Side-chain swaps in a minibinder against y4bC/y4pJ

The target is y4bC/y4pJ, an uncharacterized protein from Sinorhizobium fredii. The site spans helices and adjoining loops, where aromatic and aliphatic side chains lie among charged ones.

Target sequence: MPNETKRERLRELGALNARPEAVRAPWFRESTFFDPLDLVQVKYEMLRHVQEDGVNKADAAALFGLSRPTYYQAEAAFERDGIAGLLPRTRGPKSAHKLTDEVMQLIEQNQHAGAPLQARSLAELLHSTLGISVHPRSIERAIARKKKR

Starting minibinder, 86 residues: SNYVFLSPEEQVALGRALAKDPEFRKLISKPLEEIDRDELARIIEETAKELGIKKDPKQLGKDFAKLILGFLYYESAERFIAYASQ

Predicted starting complex, target first:
Amino acid sequence: MPNETKRERLRELGALNARPEAVRAPWFRESTFFDPLDLVQVKYEMLRHVQEDGVNKADAAALFGLSRPTYYQAEAAFERDGIAGLLPRTRGPKSAHKLTDEVMQLIEQNQHAGAPLQARSLAELLHSTLGISVHPRSIERAIARKKKR
Amino acid sequence: SNYVFLSPEEQVALGRALAKDPEFRKLISKPLEEIDRDELARIIEETAKELGIKKDPKQLGKDFAKLILGFLYYESAERFIAYASQ
Repeated sequence: MPNETKRERLRELGALNARPEAVRAPWFRESTFFDPLDLVQVKYEMLRHVQEDGVNKADAAALFGLSRPTYYQAEAAFERDGIAGLLPRTRGPKSAHKLTDEVMQLIEQNQHAGAPLQARSLAELLHSTLGISVHPRSIERAIARKKKR
Repeated sequence: SNYVFLSPEEQVALGRALAKDPEFRKLISKPLEEIDRDELARIIEETAKELGIKKDPKQLGKDFAKLILGFLYYESAERFIAYASQ
């Protein structure tokens, strides 16, 4: 069972699997290395299963408790952004749920640099460093919210 | 894409071997932004070679480094090592 810190981070990122019992792939039951609560890992394994084991996409999606449209979205996102592309994109609360404390630390380091990067360039840095695809406006809003603390 | 995927068994074996490696443990315990991706990829490449994994070890090192860095984005190094050691 993942610890409370991991569960909380997954929830903050929108990557906590609401239906972990729907993950039927045997290795998620056979090894604690594979965590059905971790939607990023579940999606990664779904993509791997198609690519390496030759399972058709609909069957793979079902095996991992996901849908065929979700498979295609994950495949495209993984090709574009790697592992970071497997984080769900949500229209949830107005909070900065895509930006963890670690990401905010990098943003803050930039804000204190002698020549701070603009939000677009900082979005590129986050992608190159952490594999995160974040719109520059999300960075700008997060900076504004942090300063209002 | 030419992404090198590992089987579940290979991921477990590689994770276990990395969890025992003192240089790996020291590297991933740094703040995420201080972890040298090329050094991480090299350690993984060498460990995969030692395990006899037949896939492209240089590309595997790069791809598995990205997977580990993604995992460390939301999991502590201590928890990752605990999971990989089981």

Every structure and every effect on binding described here comes from computation rather than measurement. Each candidate makes one swap in the parent sequence, meaning the best design so far.

1. What does Y74→N do in binder helix 4, where the tyrosine lies against target K6, R9, L10 and L13 and hydrogen-bonds to D38? It is predicted to destabilize the complex. No reliable pose emerges, but asparagine is probably too small and polar to replace the ring.

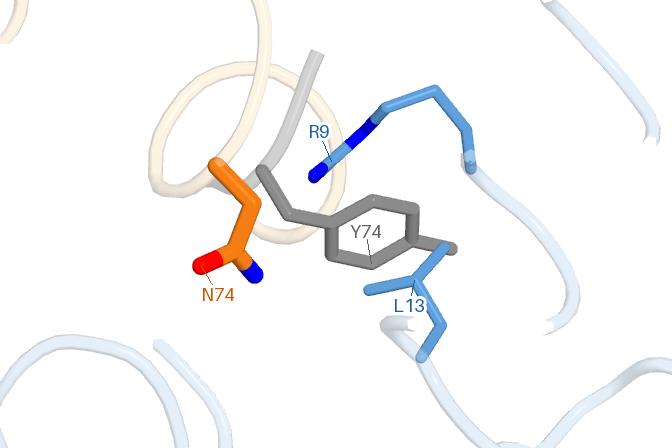
Y74→N near target R9 and L13, with the old binder laid onto the new pose, the old side chain gray, the new one orange and target residues blue. These views use one predicted model apiece and draw its polar contacts as dashes; the description keeps to bonds found in a majority of the models.

2. Binder P8, in helix 1, rests against target W27, F34 and R48, so how does P8→R fare? The swap is predicted to destabilize the complex. The pose is uncertain, though a positive charge beside target R48 is a plausible cost.

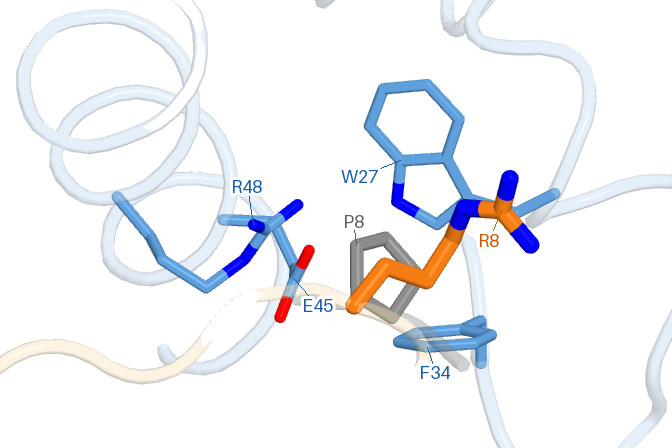
P8→R with target W27, F34, E45 and R48.

3. What follows from F71→D, at a helix 4 position that only grazes target K6 and D38? Destabilization is predicted, with no dependable pose to inspect. The ring may matter more than its sparse contacts suggest, or aspartate may repel target D38.

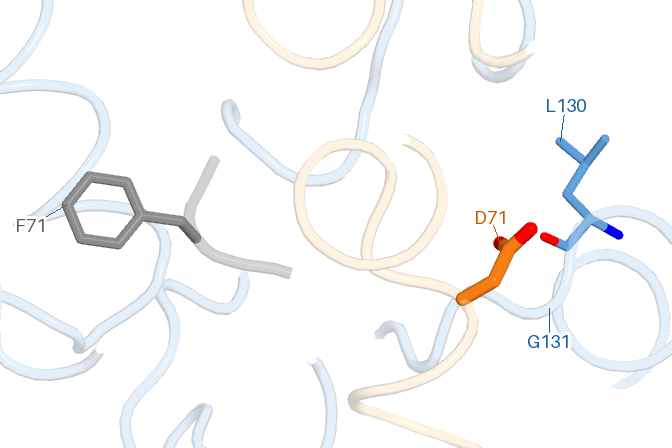
F71→D with target L130 and G131, the old binder overlaid on the new pose.

4. Binder K66, also in helix 4, scarcely reaches target I83, so what does the charge reversal K66→E bring? It is predicted to stabilize the complex greatly, and E66 joins the parent sequence. The glutamate itself still hardly meets I83. Elsewhere, binder Y3 gains a hydrogen bond to target Y44, and binder F71 and Y73 settle against target Q41 and L87 respectively, while binder Y74 leaves target R9. The benefit may be indirect, arising from overall charge or the seating of the helix.

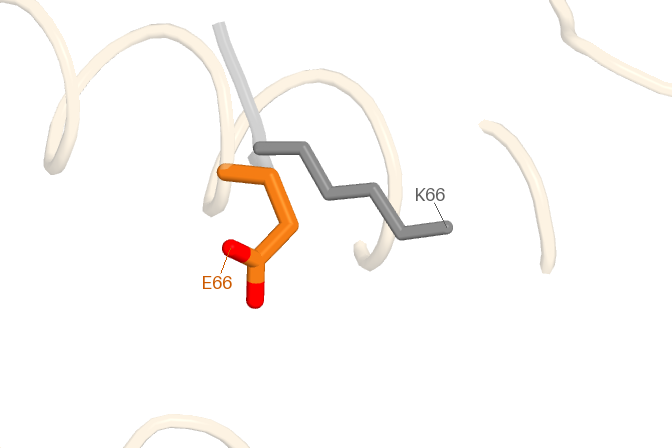
K66→E, with no target residue near enough to be drawn.

5. How does S7→E play out in the binder's opening loop, where serine brushes target R48? This candidate is predicted to destabilize the complex severely. The glutamate forms a salt bridge with R48 but also sits near target E52 and D53, whose repulsion may outweigh that attraction.

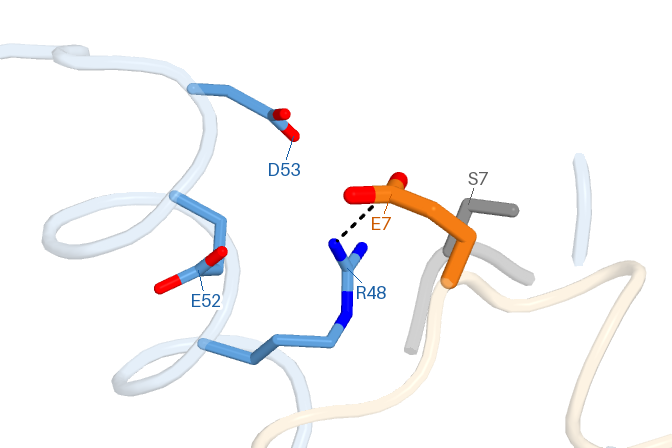
S7→E with target R48, E52 and D53.

6. Binder A84, in helix 5, leans on target F33, so what comes of A84→V? Slight destabilization is predicted. Valine keeps the F33 contact, while binder V12 loses target F34 and binder Y73 trades target L87 for R91 and G92. The branched side chain may nudge the fit without adding useful packing.

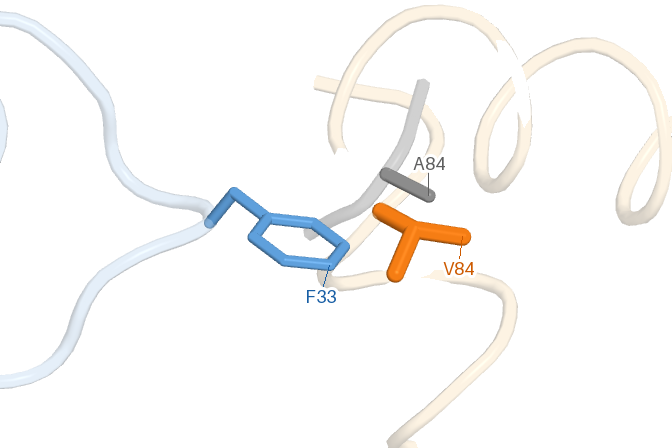
A84→V with target F33.

7. What happens with Y73→W in helix 4, where tyrosine contacts target L13 and L87? Predicted stability is essentially unchanged, and the parent sequence stays. Tryptophan only skims L13, while binder R37 reaches target H135 and binder D38 pairs with target R120. These gains and losses may cancel.

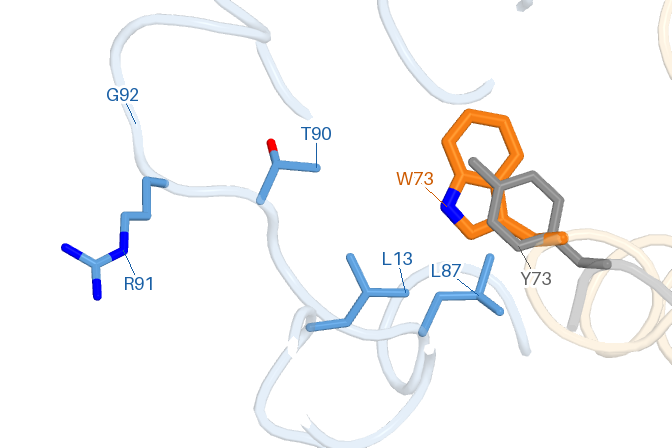
Y73→W with target L13, L87, T90, R91 and G92.

8. With binder F71 now resting on target Q41, how does F71→T turn out? It is predicted to destabilize the complex. The pose shifts: threonine meets target L13, binder Y73 leaves target L13 and L87 for F33, and binder Y74 loses target K6. The phenyl ring probably helps position helix 4 in a way that small polar groups cannot.

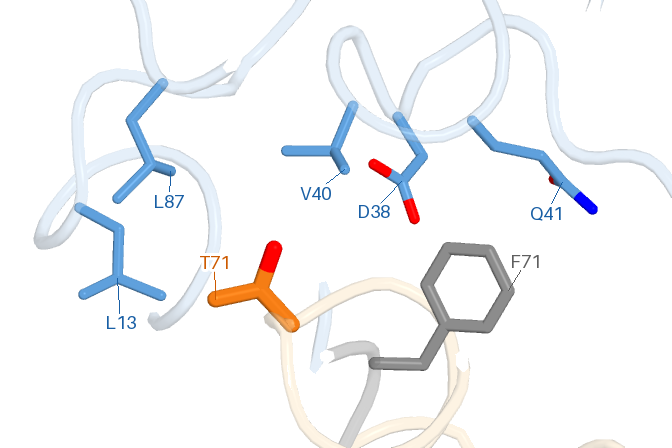
F71→T with target L13, D38, V40, Q41 and L87.

9. What is the effect of L6→W, at a loop position in faint contact with target R48? Strong destabilization is predicted. Without a trustworthy pose, the contacts cannot explain it, although the bulky ring may be hard for this loop to accommodate.

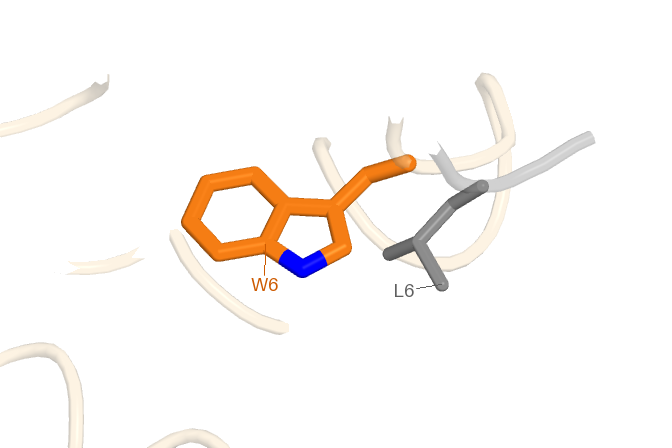
L6→W, with no target residue within drawing range.

10. How does P8→R behave now that the parent sequence carries E66, with proline still against target W27, F34 and R48? Again it is predicted to destabilize the complex. Arginine keeps both aromatic contacts but loses R48, consistent with repulsion between like charges. Nearby, binder Q11 and V12 lose their packing against target F34 and F33 respectively.

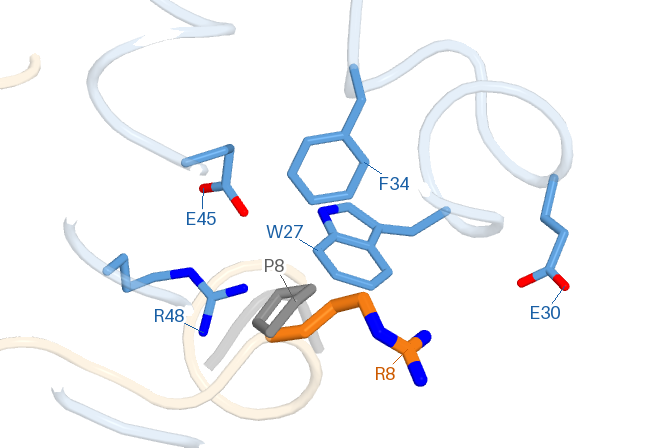
P8→R with target W27, E30, F34, E45 and R48.

11. What does S7→Y make of the serine's glancing contact with target R48? The swap is predicted to destabilize the complex sharply. Tyrosine lies against target E52 and hydrogen-bonds to its backbone, but the pose moves, and binder V12, L67 and F71 lose target F33, I83 and Q41 respectively. Together with the glutamate result, this suggests that position 7 suits a small residue.

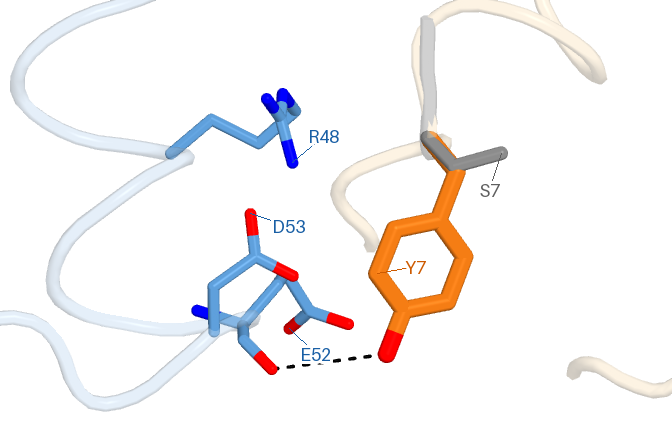
S7→Y with target R48, E52 and D53, the old binder overlaid on the new pose.

12. What if Y73→L puts an aliphatic side chain where the ring meets target L13 and L87? Destabilization is predicted. Leucine retains L87 and makes a backbone hydrogen bond to target R9, but it no longer covers L13. Since tryptophan is tolerated with little L13 contact, size or aromatic character may matter more than that one contact.

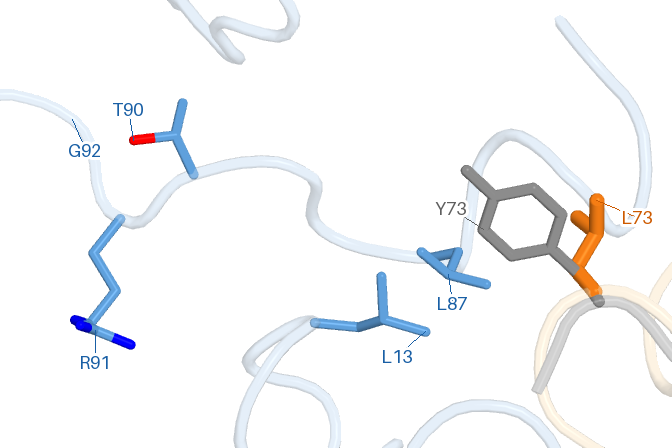
Y73→L with target L13, L87, T90, R91 and G92.

13. Binder Y74 now nestles among target K6, L10, L13, V40 and L87 and hydrogen-bonds to D38, so what does Y74→H do? It is predicted to destabilize the complex greatly. Histidine keeps the hydrophobic neighbours but loses K6 and D38, and the salt bridge from binder E75 to target K6 disappears. Tyrosine seems to supply both a broad ring and the reach to place a hydroxyl at target D38.

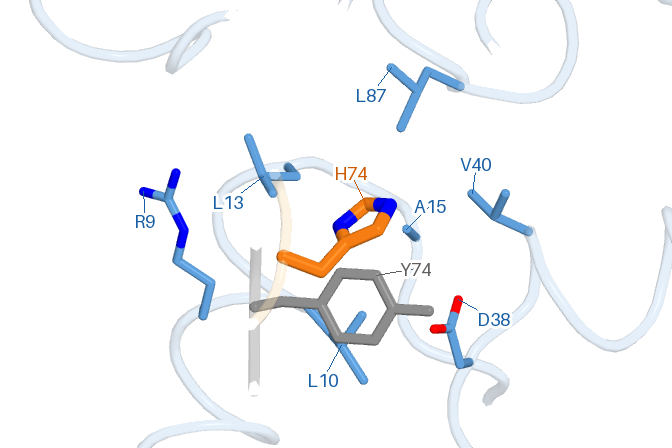
Y74→H with target L10, L13, D38, V40 and L87 among the residues drawn.

14. What results from G70→V in helix 4, where glycine makes only marginal contact with target I83? This candidate is predicted to stabilize the complex, so V70 is carried forward with E66. Valine fits against target I83 and A84, probably burying nonpolar surface that glycine, with no side chain, leaves uncovered.

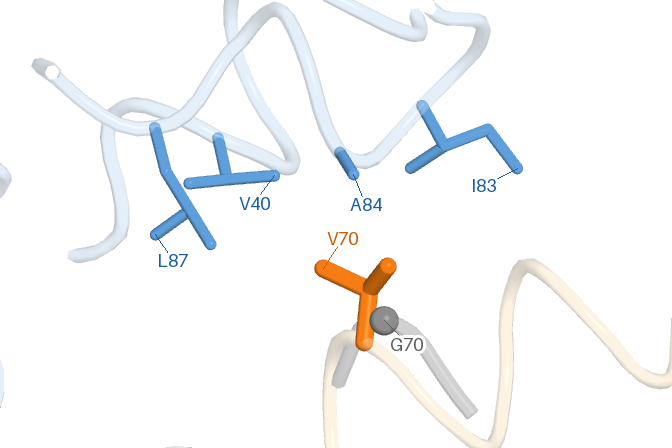
G70→V with target V40, I83, A84 and L87.

15. Binder Y3, in the opening loop, touches target Y44, F78 and I83 and hydrogen-bonds to Y44, so how does Y3→M fare? A large destabilization is predicted. In a shifted pose, methionine lies against target E75, F78 and E79, with a backbone hydrogen bond to Q51. Both it and binder L67 are now away from target Y44, suggesting that the tyrosine anchors this end of the interface.

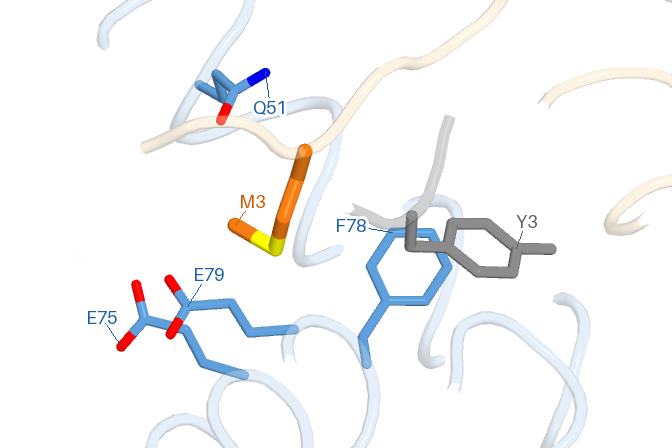
Y3→M with target Q51, E75, F78 and E79, the old binder overlaid on the new pose.

16. What about F5→M in the same loop, where the ring sits among target Y44, R48, Q51, E52 and F78? It is predicted to destabilize the complex severely. Methionine touches the same residues, yet binder Y3 loses target Y44 and binder F71 loses target Q41. A flexible chain can apparently reach the same neighbours without giving the support of a rigid, flat ring.

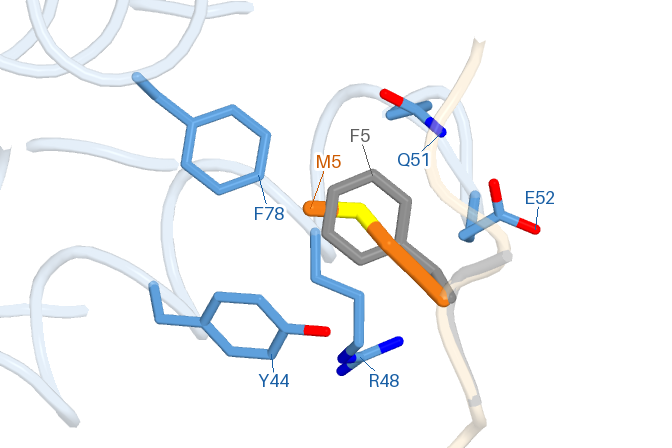
F5→M with target Y44, R48, Q51, E52 and F78.

17. How does Y83→A affect things in helix 5, where tyrosine just brushes target T32? Slight stabilization is predicted, and A83 enters the parent sequence. Its backbone hydrogen-bonds to T32, while binder Q86 loses its own bond there, and binder F80 gains target F33 as binder V12 loses it. Removing the ring may let this helix settle closer.

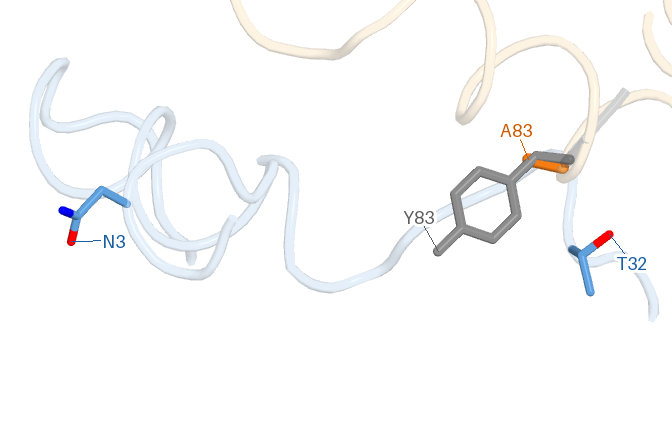
Y83→A with target N3 and T32.

18. What does P8→D bring to the proline's place beside target W27, F34 and R48? Predicted stability stays about level, so proline remains. Aspartate keeps the aromatic contacts and forms a salt bridge with R48, but binder E10 comes near the like-charged target E52, which binder F5 no longer touches. The new attraction may only offset those costs.

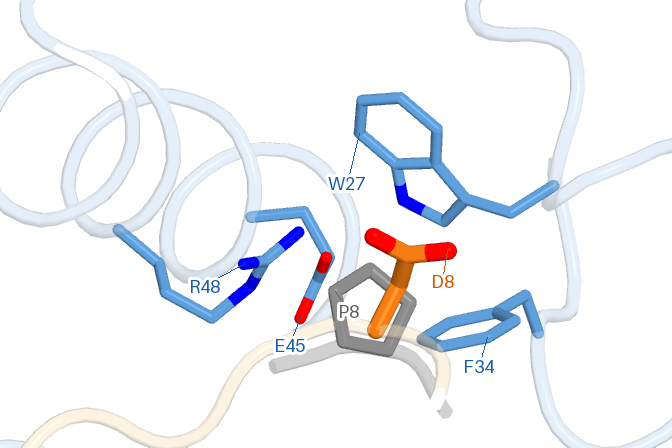
P8→D with target W27, F34, E45 and R48.

19. Binder L67, in helix 4, lies against target Y44 and I83, so what follows from L67→Y? The swap is predicted to leave the complex about as stable as before, and leucine stays. Tyrosine keeps both contacts, reaches target F33 and hydrogen-bonds to target Q41. The cost of taking its hydroxyl out of water may balance these additions.

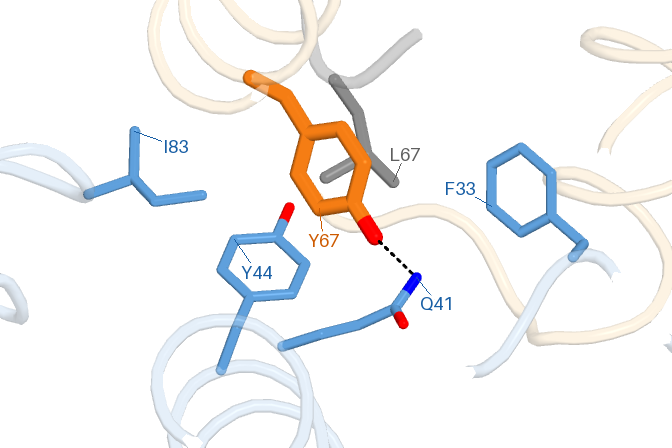
L67→Y with target F33, Q41, Y44 and I83.

The best design overall carries K66→E + G70→V + Y83→A. It has a confidently modelled interface and is predicted to form a far more stable complex than the starting design.

Final sequence: SNYVFLSPEEQVALGRALAKDPEFRKLISKPLEEIDRDELARIIEETAKELGIKKDPKQLGKDFAELILVFLYYESAERFIAAASQ

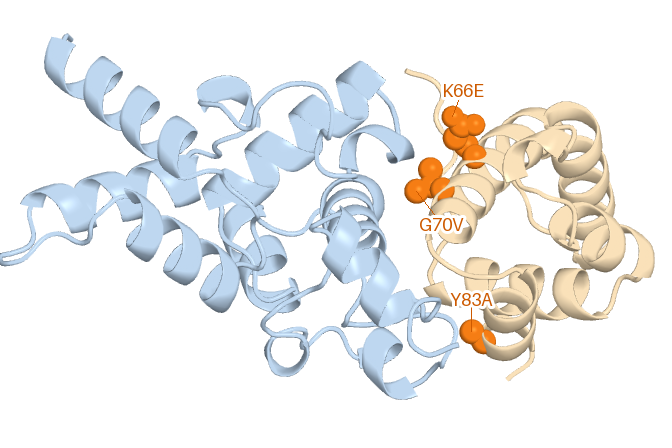
The whole final complex, with the target pale blue, the binder pale orange and side chains that differ from the start shown as orange spheres.

The predictions favor a binder with aromatic anchors: Y3 and F5 against target Y44 and F78, and Y74 among target L10, L13, V40 and L87, hydrogen-bonded to D38. In helix 4, they favor leucine or tyrosine at 67, valine at 70 to cover target I83 and A84, phenylalanine at 71 and a large aromatic at 73. Glutamate is strongly preferred to lysine at 66, despite little direct contact.

Around target W27, F33 and F34, the modelled interface rests on proline or aspartate at binder position 8, along with binder Q11, V12 and F80, and alanine has a slight edge at 83 and 84. The predictions argue against arginine beside target R48, larger side chains at binder positions 6 and 7, and replacing the anchoring rings with smaller or more flexible groups.